Substitutions in a minibinder for archaeal ATP synthase subunit F

The target, subunit F of an archaeal A-type ATP synthase: MEIGVVGRNMFTTGFRLVGVHKWFQVDDEVSSEQAVAQALKDREIGVLVIHDTEWQELEEKTQMHLNNSVHPTVIAIGAEVDDSLRDRIRTAVGVDLWK

The starting binder, 93 residues long: NKIKKIKKKLKKKAENLLEFIEEMKEAVEEKAEEGDEILVEVVEEILEKAEKKVKTIKKNIKVSDDISLLIKYRRELQLIYDAVFNLVNAFLQ

Backbone model:
Amino acid sequence: MEIGVVGRNMFTTGFRLVGVHKWFQVDDEVSSEQAVAQALKDREIGVLVIHDTEWQELEEKTQMHLNNSVHPTVIAIGAEVDDSLRDRIRTAVGVDLWK
Amino acid sequence: NKIKKIKKKLKKKAENLLEFIEEMKEAVEEKAEEGDEILVEVVEEILEKAEKKVKTIKKNIKVSDDISLLIKYRRELQLIYDAVFNLVNAFLQ
Repeated sequence: MEIGVVGRNMFTTGFRLVGVHKWFQVDDEVSSEQAVAQALKDREIGVLVIHDTEWQELEEKTQMHLNNSVHPTVIAIGAEVDDSLRDRIRTAVGVDLWK
Repeated sequence: NKIKKIKKKLKKKAENLLEFIEEMKEAVEEKAEEGDEILVEVVEEILEKAEKKVKTIKKNIKVSDDISLLIKYRRELQLIYDAVFNLVNAFLQ
């Protein structure tokens, strides 16, 4: 059971660095719909992560399909930061402030 | 001297990221009982790989004299942070 990632270059590159083998890059030539369609063809992907930007570009029926999907379990990376994670972020603030 | 300052700053950022990853492991463990077993295993595996990658980058920063490589390592640390943060944040939701 593997993780798959849908997103633009910056998003997918980070996951590739941490060992994700299955990524589906969105760019000027590959739409969000096309990337998702390719990801869903891979039966070994049990968890599919999609960036919120690409999620918003999907047709409503595609979003509904993904929301109802059990395999893969689809996670859209959204805006809200979990409260417990917010507290822990303070130890890594230096990483975010690349001044 | 500028290279030495850059390396010192980057090594500290890598150390902070290692501490952050350890915090993320703890957050995931606290929620593991409630989570999908497969999702938990995937997230934990990625956290272990992220930790290993950051340790490698930290080692490479120490031995590097090349500004272009140091800039690349800085970018890699930021990308790893973003991936770990996004994945764990989504897991905790």

The site is largely hydrophobic. It includes a target helix running from Met10 to Val18, strand residues Ile3, Val47, Ile75 and Ile77, and a helical stretch around Arg88 and Ile89 that leads to Leu97 and Trp98. The binder meets it with three helices.

Every structure and outcome here comes from computation, not from an assay. Each candidate carries substitutions in the binder and is compared with the reference, the best design so far, which stays in place unless a candidate is said to replace it.

What do K49W, R74Y and N86V do to binding? Lys49 rests on target Val18, Asn86 lies against target Ile77, and Arg74 has no consistent partner.

Prediction: They weaken it greatly. The model no longer places the binder with confidence, so the new contacts are unknown and no single substitution can be blamed.

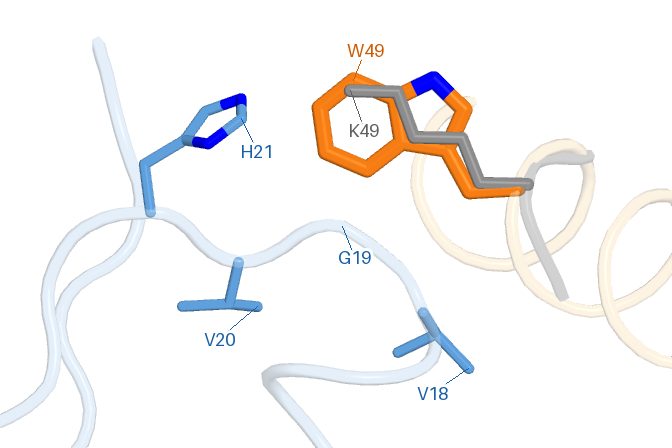
K49W, laid onto the earlier design's pose, near target Val18 to His21, with the old side chain gray, the new one orange and target residues blue. The close-ups each come from a single predicted structure, whose polar contacts are dashed; the discussion ignores those that don't recur across predictions.

If E23V, V42A and A90K were adopted, would they be worth keeping? Glu23 forms a salt bridge and a backbone hydrogen bond with target Arg88, Val42 touches target Ile3, and Ala90 grazes target Ile75 and Ile77.

Prediction: Yes, binding improves, and this becomes the reference. Val23 meets target Ala92, Ala42 touches target Ile3 and Val47, and Lys90 lies along target Ile77. Binder Ile46 also reaches target Phe15. Closer nonpolar packing may outweigh the lost polar bonds, though the credit cannot be divided.

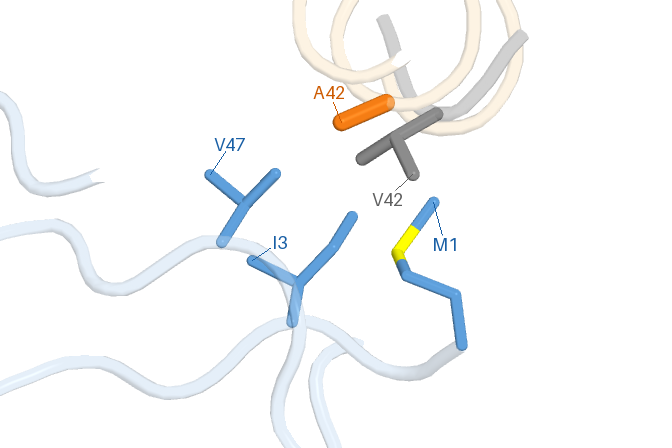
V42A beside target Met1, Ile3 and Val47.

Relative to the reference, is the candidate with E41R and L87A a tighter or a looser binder? Glu41 only brushes target Met1, while Leu87 sits against target Phe15.

Prediction: Much looser. Arg41 finds no lasting partner, and Ala87 hardly reaches target Phe15 or Ile77. Shortening the leucine probably leaves a hollow in the hydrophobic interface.

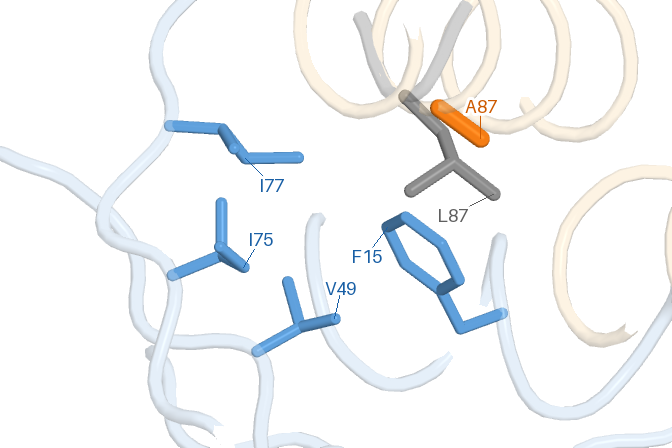
L87A among target Phe15, Val49, Ile75 and Ile77.

After N16H and E19K, how well does the binder bind? In the first helix, Asn16 touches target Leu97 and Glu19 touches target Val93.

Prediction: Probably better than before, and this is the new reference. His16 lies against target Val93 and Val95, while Lys19 only skims Val93. The histidine ring may cover these valines well, but the change of charge at position 19 could also matter.

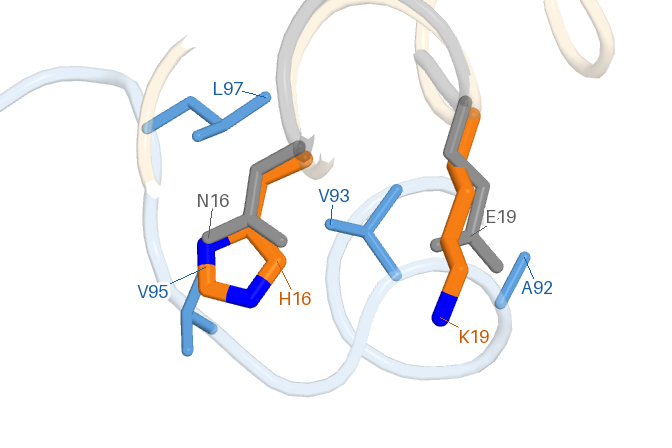
N16H and E19K near target Ala92, Val93, Val95 and Leu97.

True or false: D36E, E41M and A83R would boost affinity. Asp36 grazes target Thr73, Glu41 grazes target Met1, and Ala83 nestles against target Gly14 and Phe15.

Prediction: False; affinity goes down. Glu36 still only grazes Thr73, and Met41 makes no stable contact. Arg83 adds target Phe11, but binder Leu79 loses target Thr13 and binder Asn86 loses target Ile77. A long, charged side chain likely crowds a spot where the helices come close.

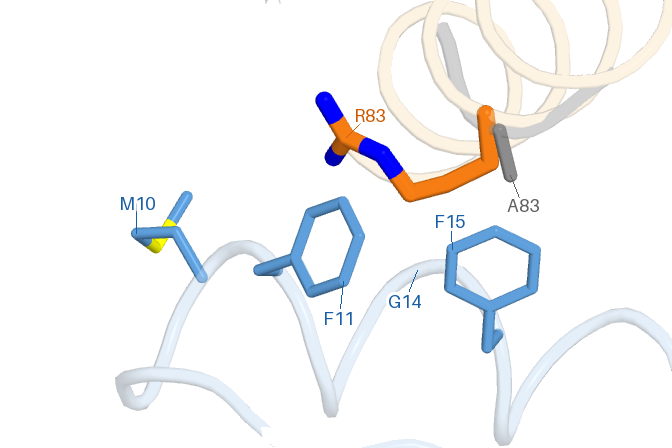
A83R against target Met10, Phe11, Gly14 and Phe15.

What do R75L and N86I do to binding? Arg75 lies on target Met10, and Asn86 on target Ile77 and Gly78.

Prediction: They weaken it. Leu75 scarcely reaches Met10, Ile86 keeps the asparagine's partners, and binder Lys90 loses a hydrogen bond to the backbone of target Ala76. Isoleucine branches close to the backbone, as does the valine tried here earlier, and that shape may fit poorly.

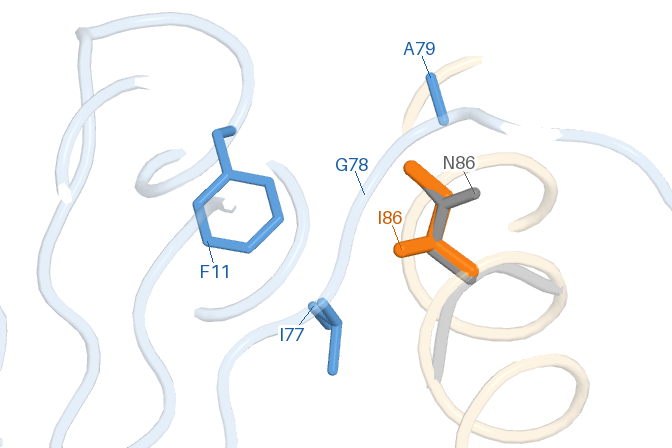
N86I beside target Phe11, Ile77, Gly78 and Ala79.

Would E76D and Y81E be worth keeping for binding purposes? Glu76 touches target Leu17, and Tyr81 rests against target Leu97 and Trp98.

Prediction: No, binding declines. Asp76 still meets Leu17, but Glu81 loses Trp98 and retains only a trace of contact with Leu97. Replacing an aromatic ring with a carboxylate beside these nonpolar residues is the likelier cost.

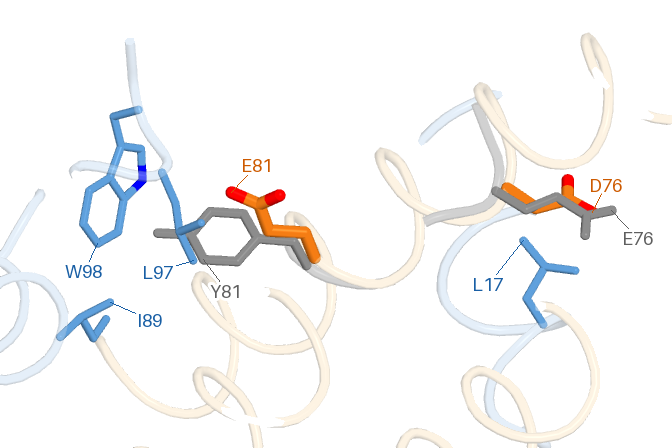
Y81E and E76D with target Leu17, Ile89, Leu97 and Trp98.

Do G35R and N86M make a tighter or a looser binder than the reference? Gly35 is in a loop with no regular target contact, and Asn86 touches target Ile77 and Gly78.

Prediction: Tighter, so this candidate becomes the reference. Met86 keeps both partners and extends to target Phe11, while Arg35 remains unengaged. Flexible, unbranched methionine plausibly reaches surface that valine and isoleucine cannot, although it is not tested alone.

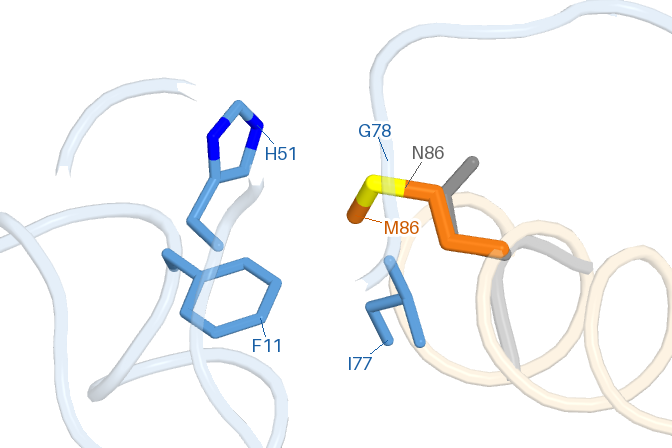
N86M among target Phe11, His51, Ile77 and Gly78.

How well does the binder bind after I38Q, A42R and Q93E? Ile38 touches target Met1 and Val47, Ala42 touches target Ile3 and Val47, and Gln93 brushes target Glu80.

Prediction: Probably less well than before. Gln38 adds target Gly46, Arg42 hydrogen-bonds to the backbone of target Met1, and Glu93 loses contact. Binder Leu39 comes away from target Ile75, suggesting that the larger or more polar side chains unsettle the second helix on the target's strands.

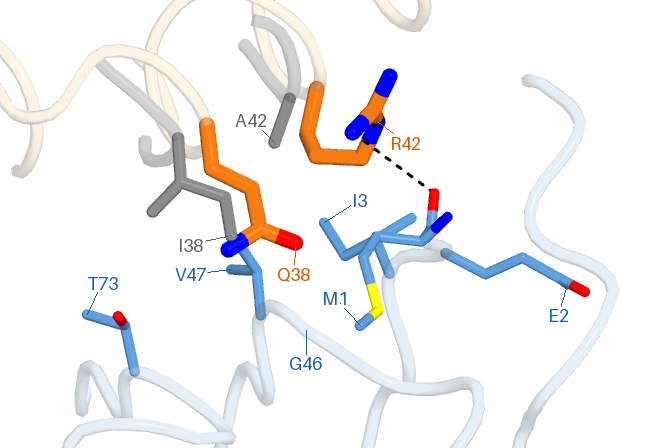
A42R and I38Q near target Met1, Glu2, Ile3, Gly46, Val47 and Thr73.

True or false: F20A and Q93N would raise affinity. Phe20 contacts target Ile89 and Leu97, and Gln93 lightly touches target Glu80.

Prediction: False; affinity stays about level. Ala20 keeps only Ile89, and Asn93 grazes target Asp82. Binder His16 picks up target Leu97 and binder Val23 picks up target Ile89, so neighbors may make up for the missing ring.

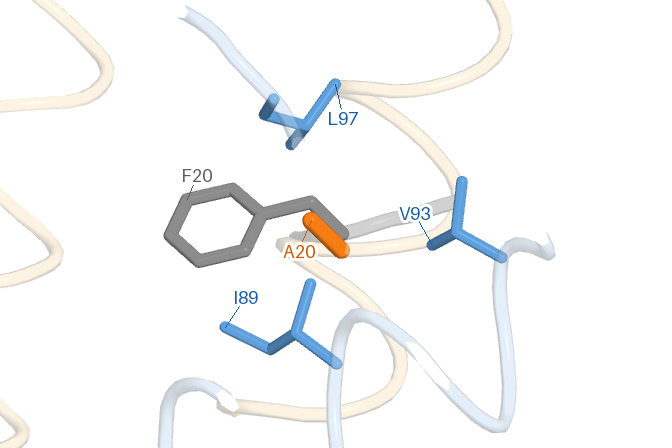
F20A beside target Ile89, Val93 and Leu97.

What is the effect of F20L, Q78L and L79F on binding? Phe20 meets target Ile89 and Leu97, Gln78 skims Leu97, and Leu79 lies across target Met10, Thr13 and Leu17.

Prediction: They weaken it. Leu20 keeps Ile89, Leu78 gains target Trp98, and Phe79 has the same partners as the leucine. Since position 20 tolerates alanine, suspicion falls more on the other changes, perhaps a ring too bulky for position 79.

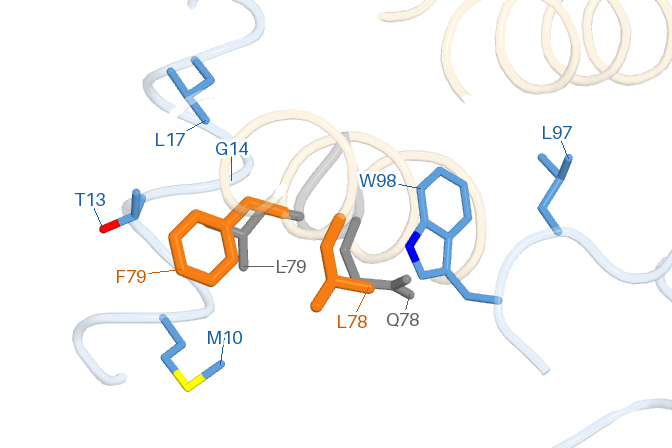
L79F and Q78L with target Met10, Thr13, Gly14, Leu17, Leu97 and Trp98.

If E76V and L87I were adopted, would they earn their place? Glu76 touches target Leu17, and Leu87 sits against target Phe15 and Ile77.

Prediction: No, binding declines sharply. Val76 stays on Leu17, while Ile87 keeps Phe15 but trades Ile77 for target Ile75. Binder Lys53 and Leu79 lose target Leu17 and Thr13, respectively. Together with the alanine result, this suggests that position 87 needs leucine's shape, though Val76 may share the blame.

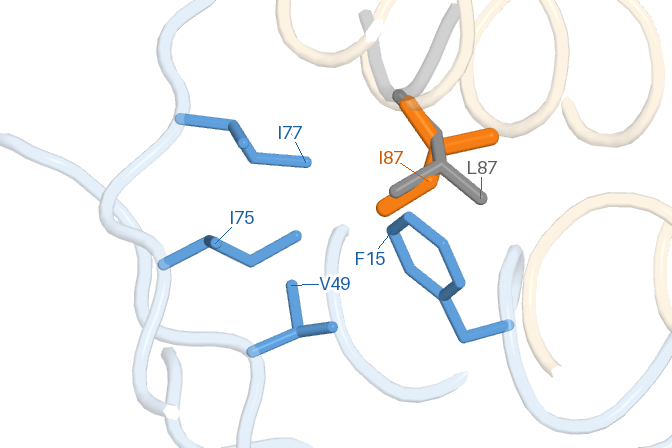
L87I among target Phe15, Val49, Ile75 and Ile77.

Is the candidate with E26Q and A27E tighter or looser than the reference? Glu26 and Ala27 each make only glancing contact with target Arg88.

Prediction: Neither; affinity roughly matches the reference. Gln26 drops its contact, and Glu27 forms a salt bridge with Arg88 while binder Glu30 loses its own. One acidic partner appears simply to replace another.

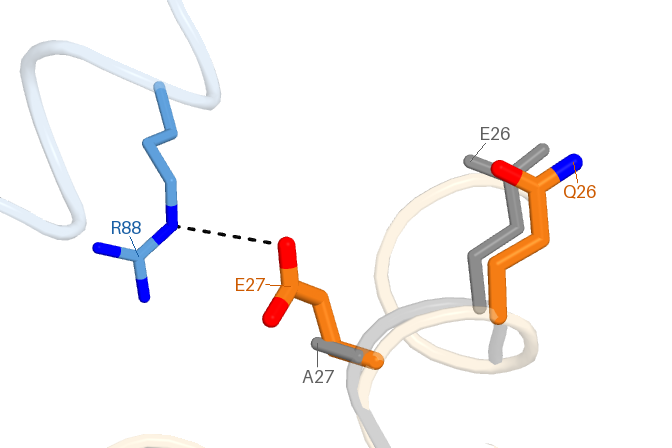
A27E and E26Q beside target Arg88.

After F20A and Y81F, how well does the binder bind? Phe20 touches target Ile89 and Leu97, and Tyr81 touches target Leu97 and Trp98.

Prediction: Probably about as well as before. Ala20 again keeps only Ile89, and Phe81 retains both of the tyrosine's partners. Set against the glutamate result, this suggests that the ring at position 81 matters more than its hydroxyl.

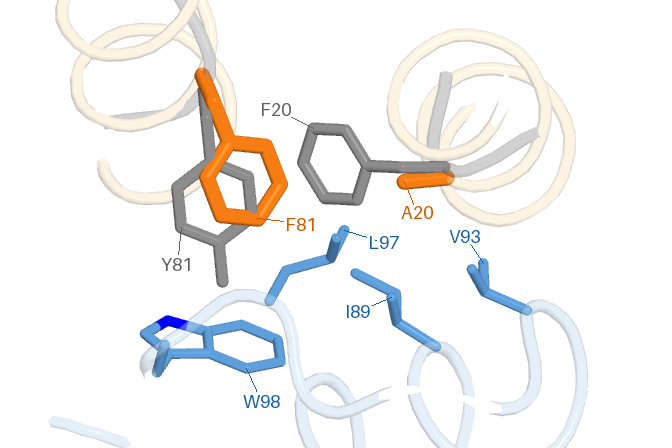
Y81F and F20A with target Ile89, Val93, Leu97 and Trp98.

True or false: I46W and K49I would increase affinity. Ile46 is surrounded by target Ile3, Phe15, Val18 and Val20, and Lys49 lies on Val18.

Prediction: False; affinity falls steeply. Trp46 hydrogen-bonds to the backbone of Val18 but loses Val20, and Ile49 stays on Val18. Binder Phe85 and Met86 also lose target Arg86 and Gly78, respectively. Tryptophan may be too large for the pocket and shift the whole binder.

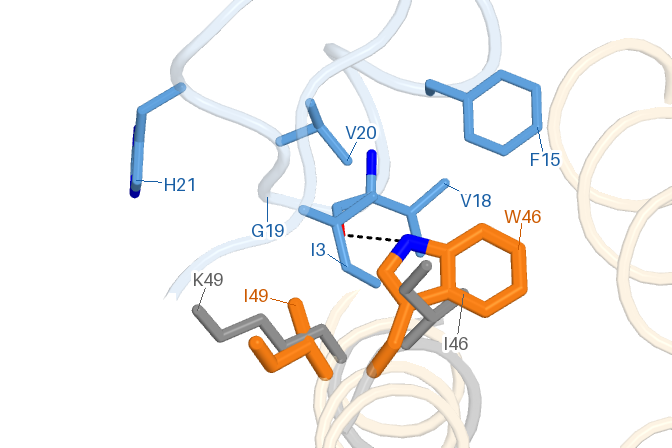
I46W and K49I near target Ile3, Phe15 and Val18 to His21.

What do A42K and L79M do to binding? Ala42 touches target Ile3 and Val47, and Leu79 touches target Met10, Thr13 and Leu17.

Prediction: They weaken it. Met79 keeps the same partners. Lys42 gives up its packing for a hydrogen bond to the backbone of target Met1, while binder Leu39 loses target Ile75 and binder Ile46 loses target Phe15. As with arginine, a long side chain at position 42 seems to displace the second helix.

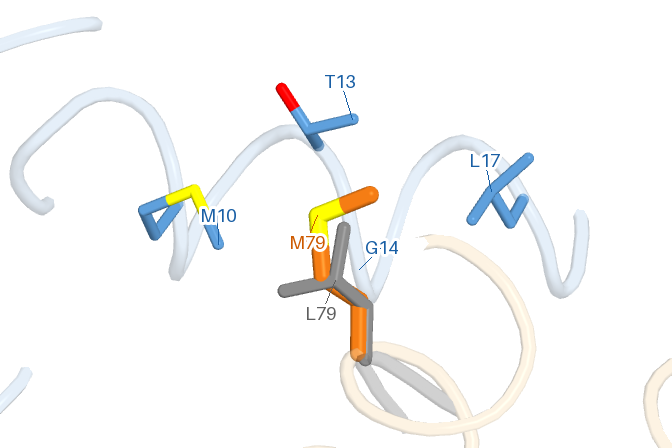
L79M against target Met10, Thr13, Gly14 and Leu17.

Would H16I and I46L be worth adopting? His16 rests on target Val93 and Val95, and Ile46 on target Ile3, Phe15, Val18 and Val20.

Prediction: No, binding declines. Ile16 adds target Leu97, but Leu46 loses Val20, and binder Leu39 and Lys49 come off target Ile75 and Val18. Both replacements tried at position 46 miss Val20, hinting that the pocket prefers isoleucine's shape.

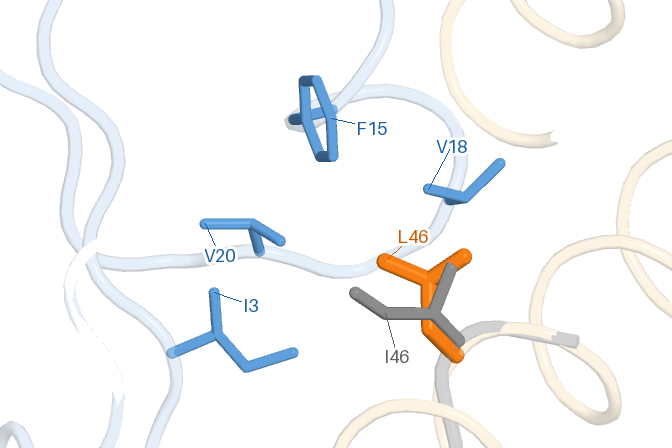
I46L among target Ile3, Phe15, Val18 and Val20.

Relative to the reference, do A27W and R75F tighten or loosen binding? Ala27 just grazes target Arg88, and Arg75 now just grazes target Met10.

Prediction: Neither; affinity is about the same. Trp27 spreads over target Leu85, Arg88, Ile89 and Ala92, and Phe75 settles on Met10. Binder His16 loses target Val93, however, and binder Val23 and Glu30 lose Arg88, so gains and losses may cancel.

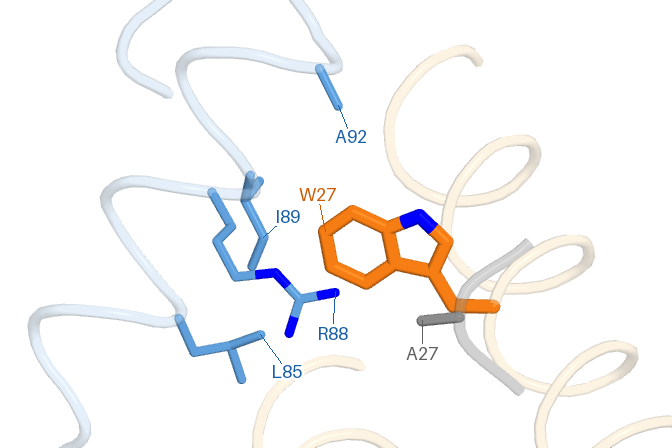
A27W over target Leu85, Arg88, Ile89 and Ala92.

How well does the binder bind after I80T and A83G? Ile80 covers target Leu17 and Val18, and Ala83 sits against target Gly14 and Phe15.

Prediction: Probably far less well than before. Thr80 keeps only Val18, and Gly83 hardly meets Phe15. Both substitutions remove nonpolar surface from the middle of the interface, and glycine may also destabilize the helix.

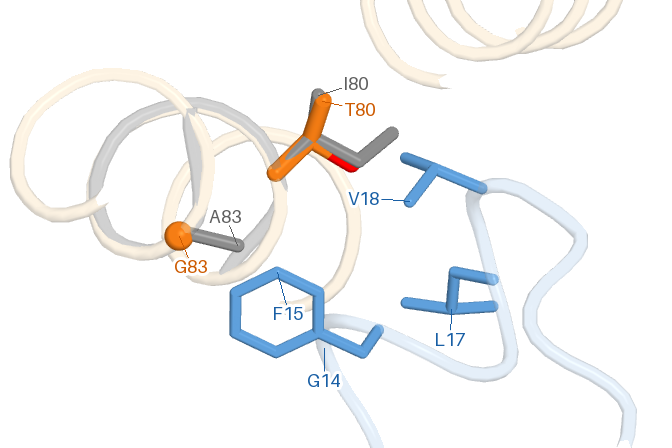
I80T and A83G beside target Gly14, Phe15, Leu17 and Val18.

The best design is the reference established by G35R and N86M, which also carries N16H, E19K, E23V, V42A and A90K. It is predicted to bind far better than the starting design, with a confidently modelled interface.

Its sequence: NKIKKIKKKLKKKAEHLLKFIEVMKEAVEEKAEERDEILVEAVEEILEKAEKKVKTIKKNIKVSDDISLLIKYRRELQLIYDAVFMLVNKFLQ

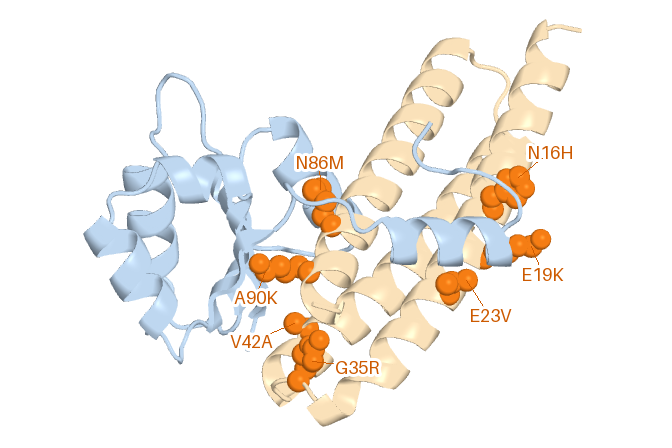
The final complex, with the target pale blue, the binder pale orange and side chains that differ from the start as orange spheres.

Since substitutions come in groups, what this target wants at each position is an inference. The predictions favor a closely fitted nonpolar core around target Phe15, Leu17 and Val18, supplied by binder Ile46, Leu79, Ile80, Ala83 and Leu87. They favor a small residue at binder position 42 against the target's strands, methionine at 86 reaching target Phe11, and an aromatic ring at 81 beside target Leu97 and Trp98. Binder His16 on target Val93 and Val95, and binder Lys90 along target Ile77, also belong to candidates with predicted gains. Binder positions 20 and 27 are more forgiving, and a different salt bridge to target Arg88 brings no predicted benefit.

The predictions argue against long charged side chains at binder positions 42 and 83, valine or isoleucine at 86, and shrinking or enlarging the core residues. Even swaps between leucine and isoleucine at 46 and 87 accompany predicted losses, so shape appears to count as much as hydrophobicity.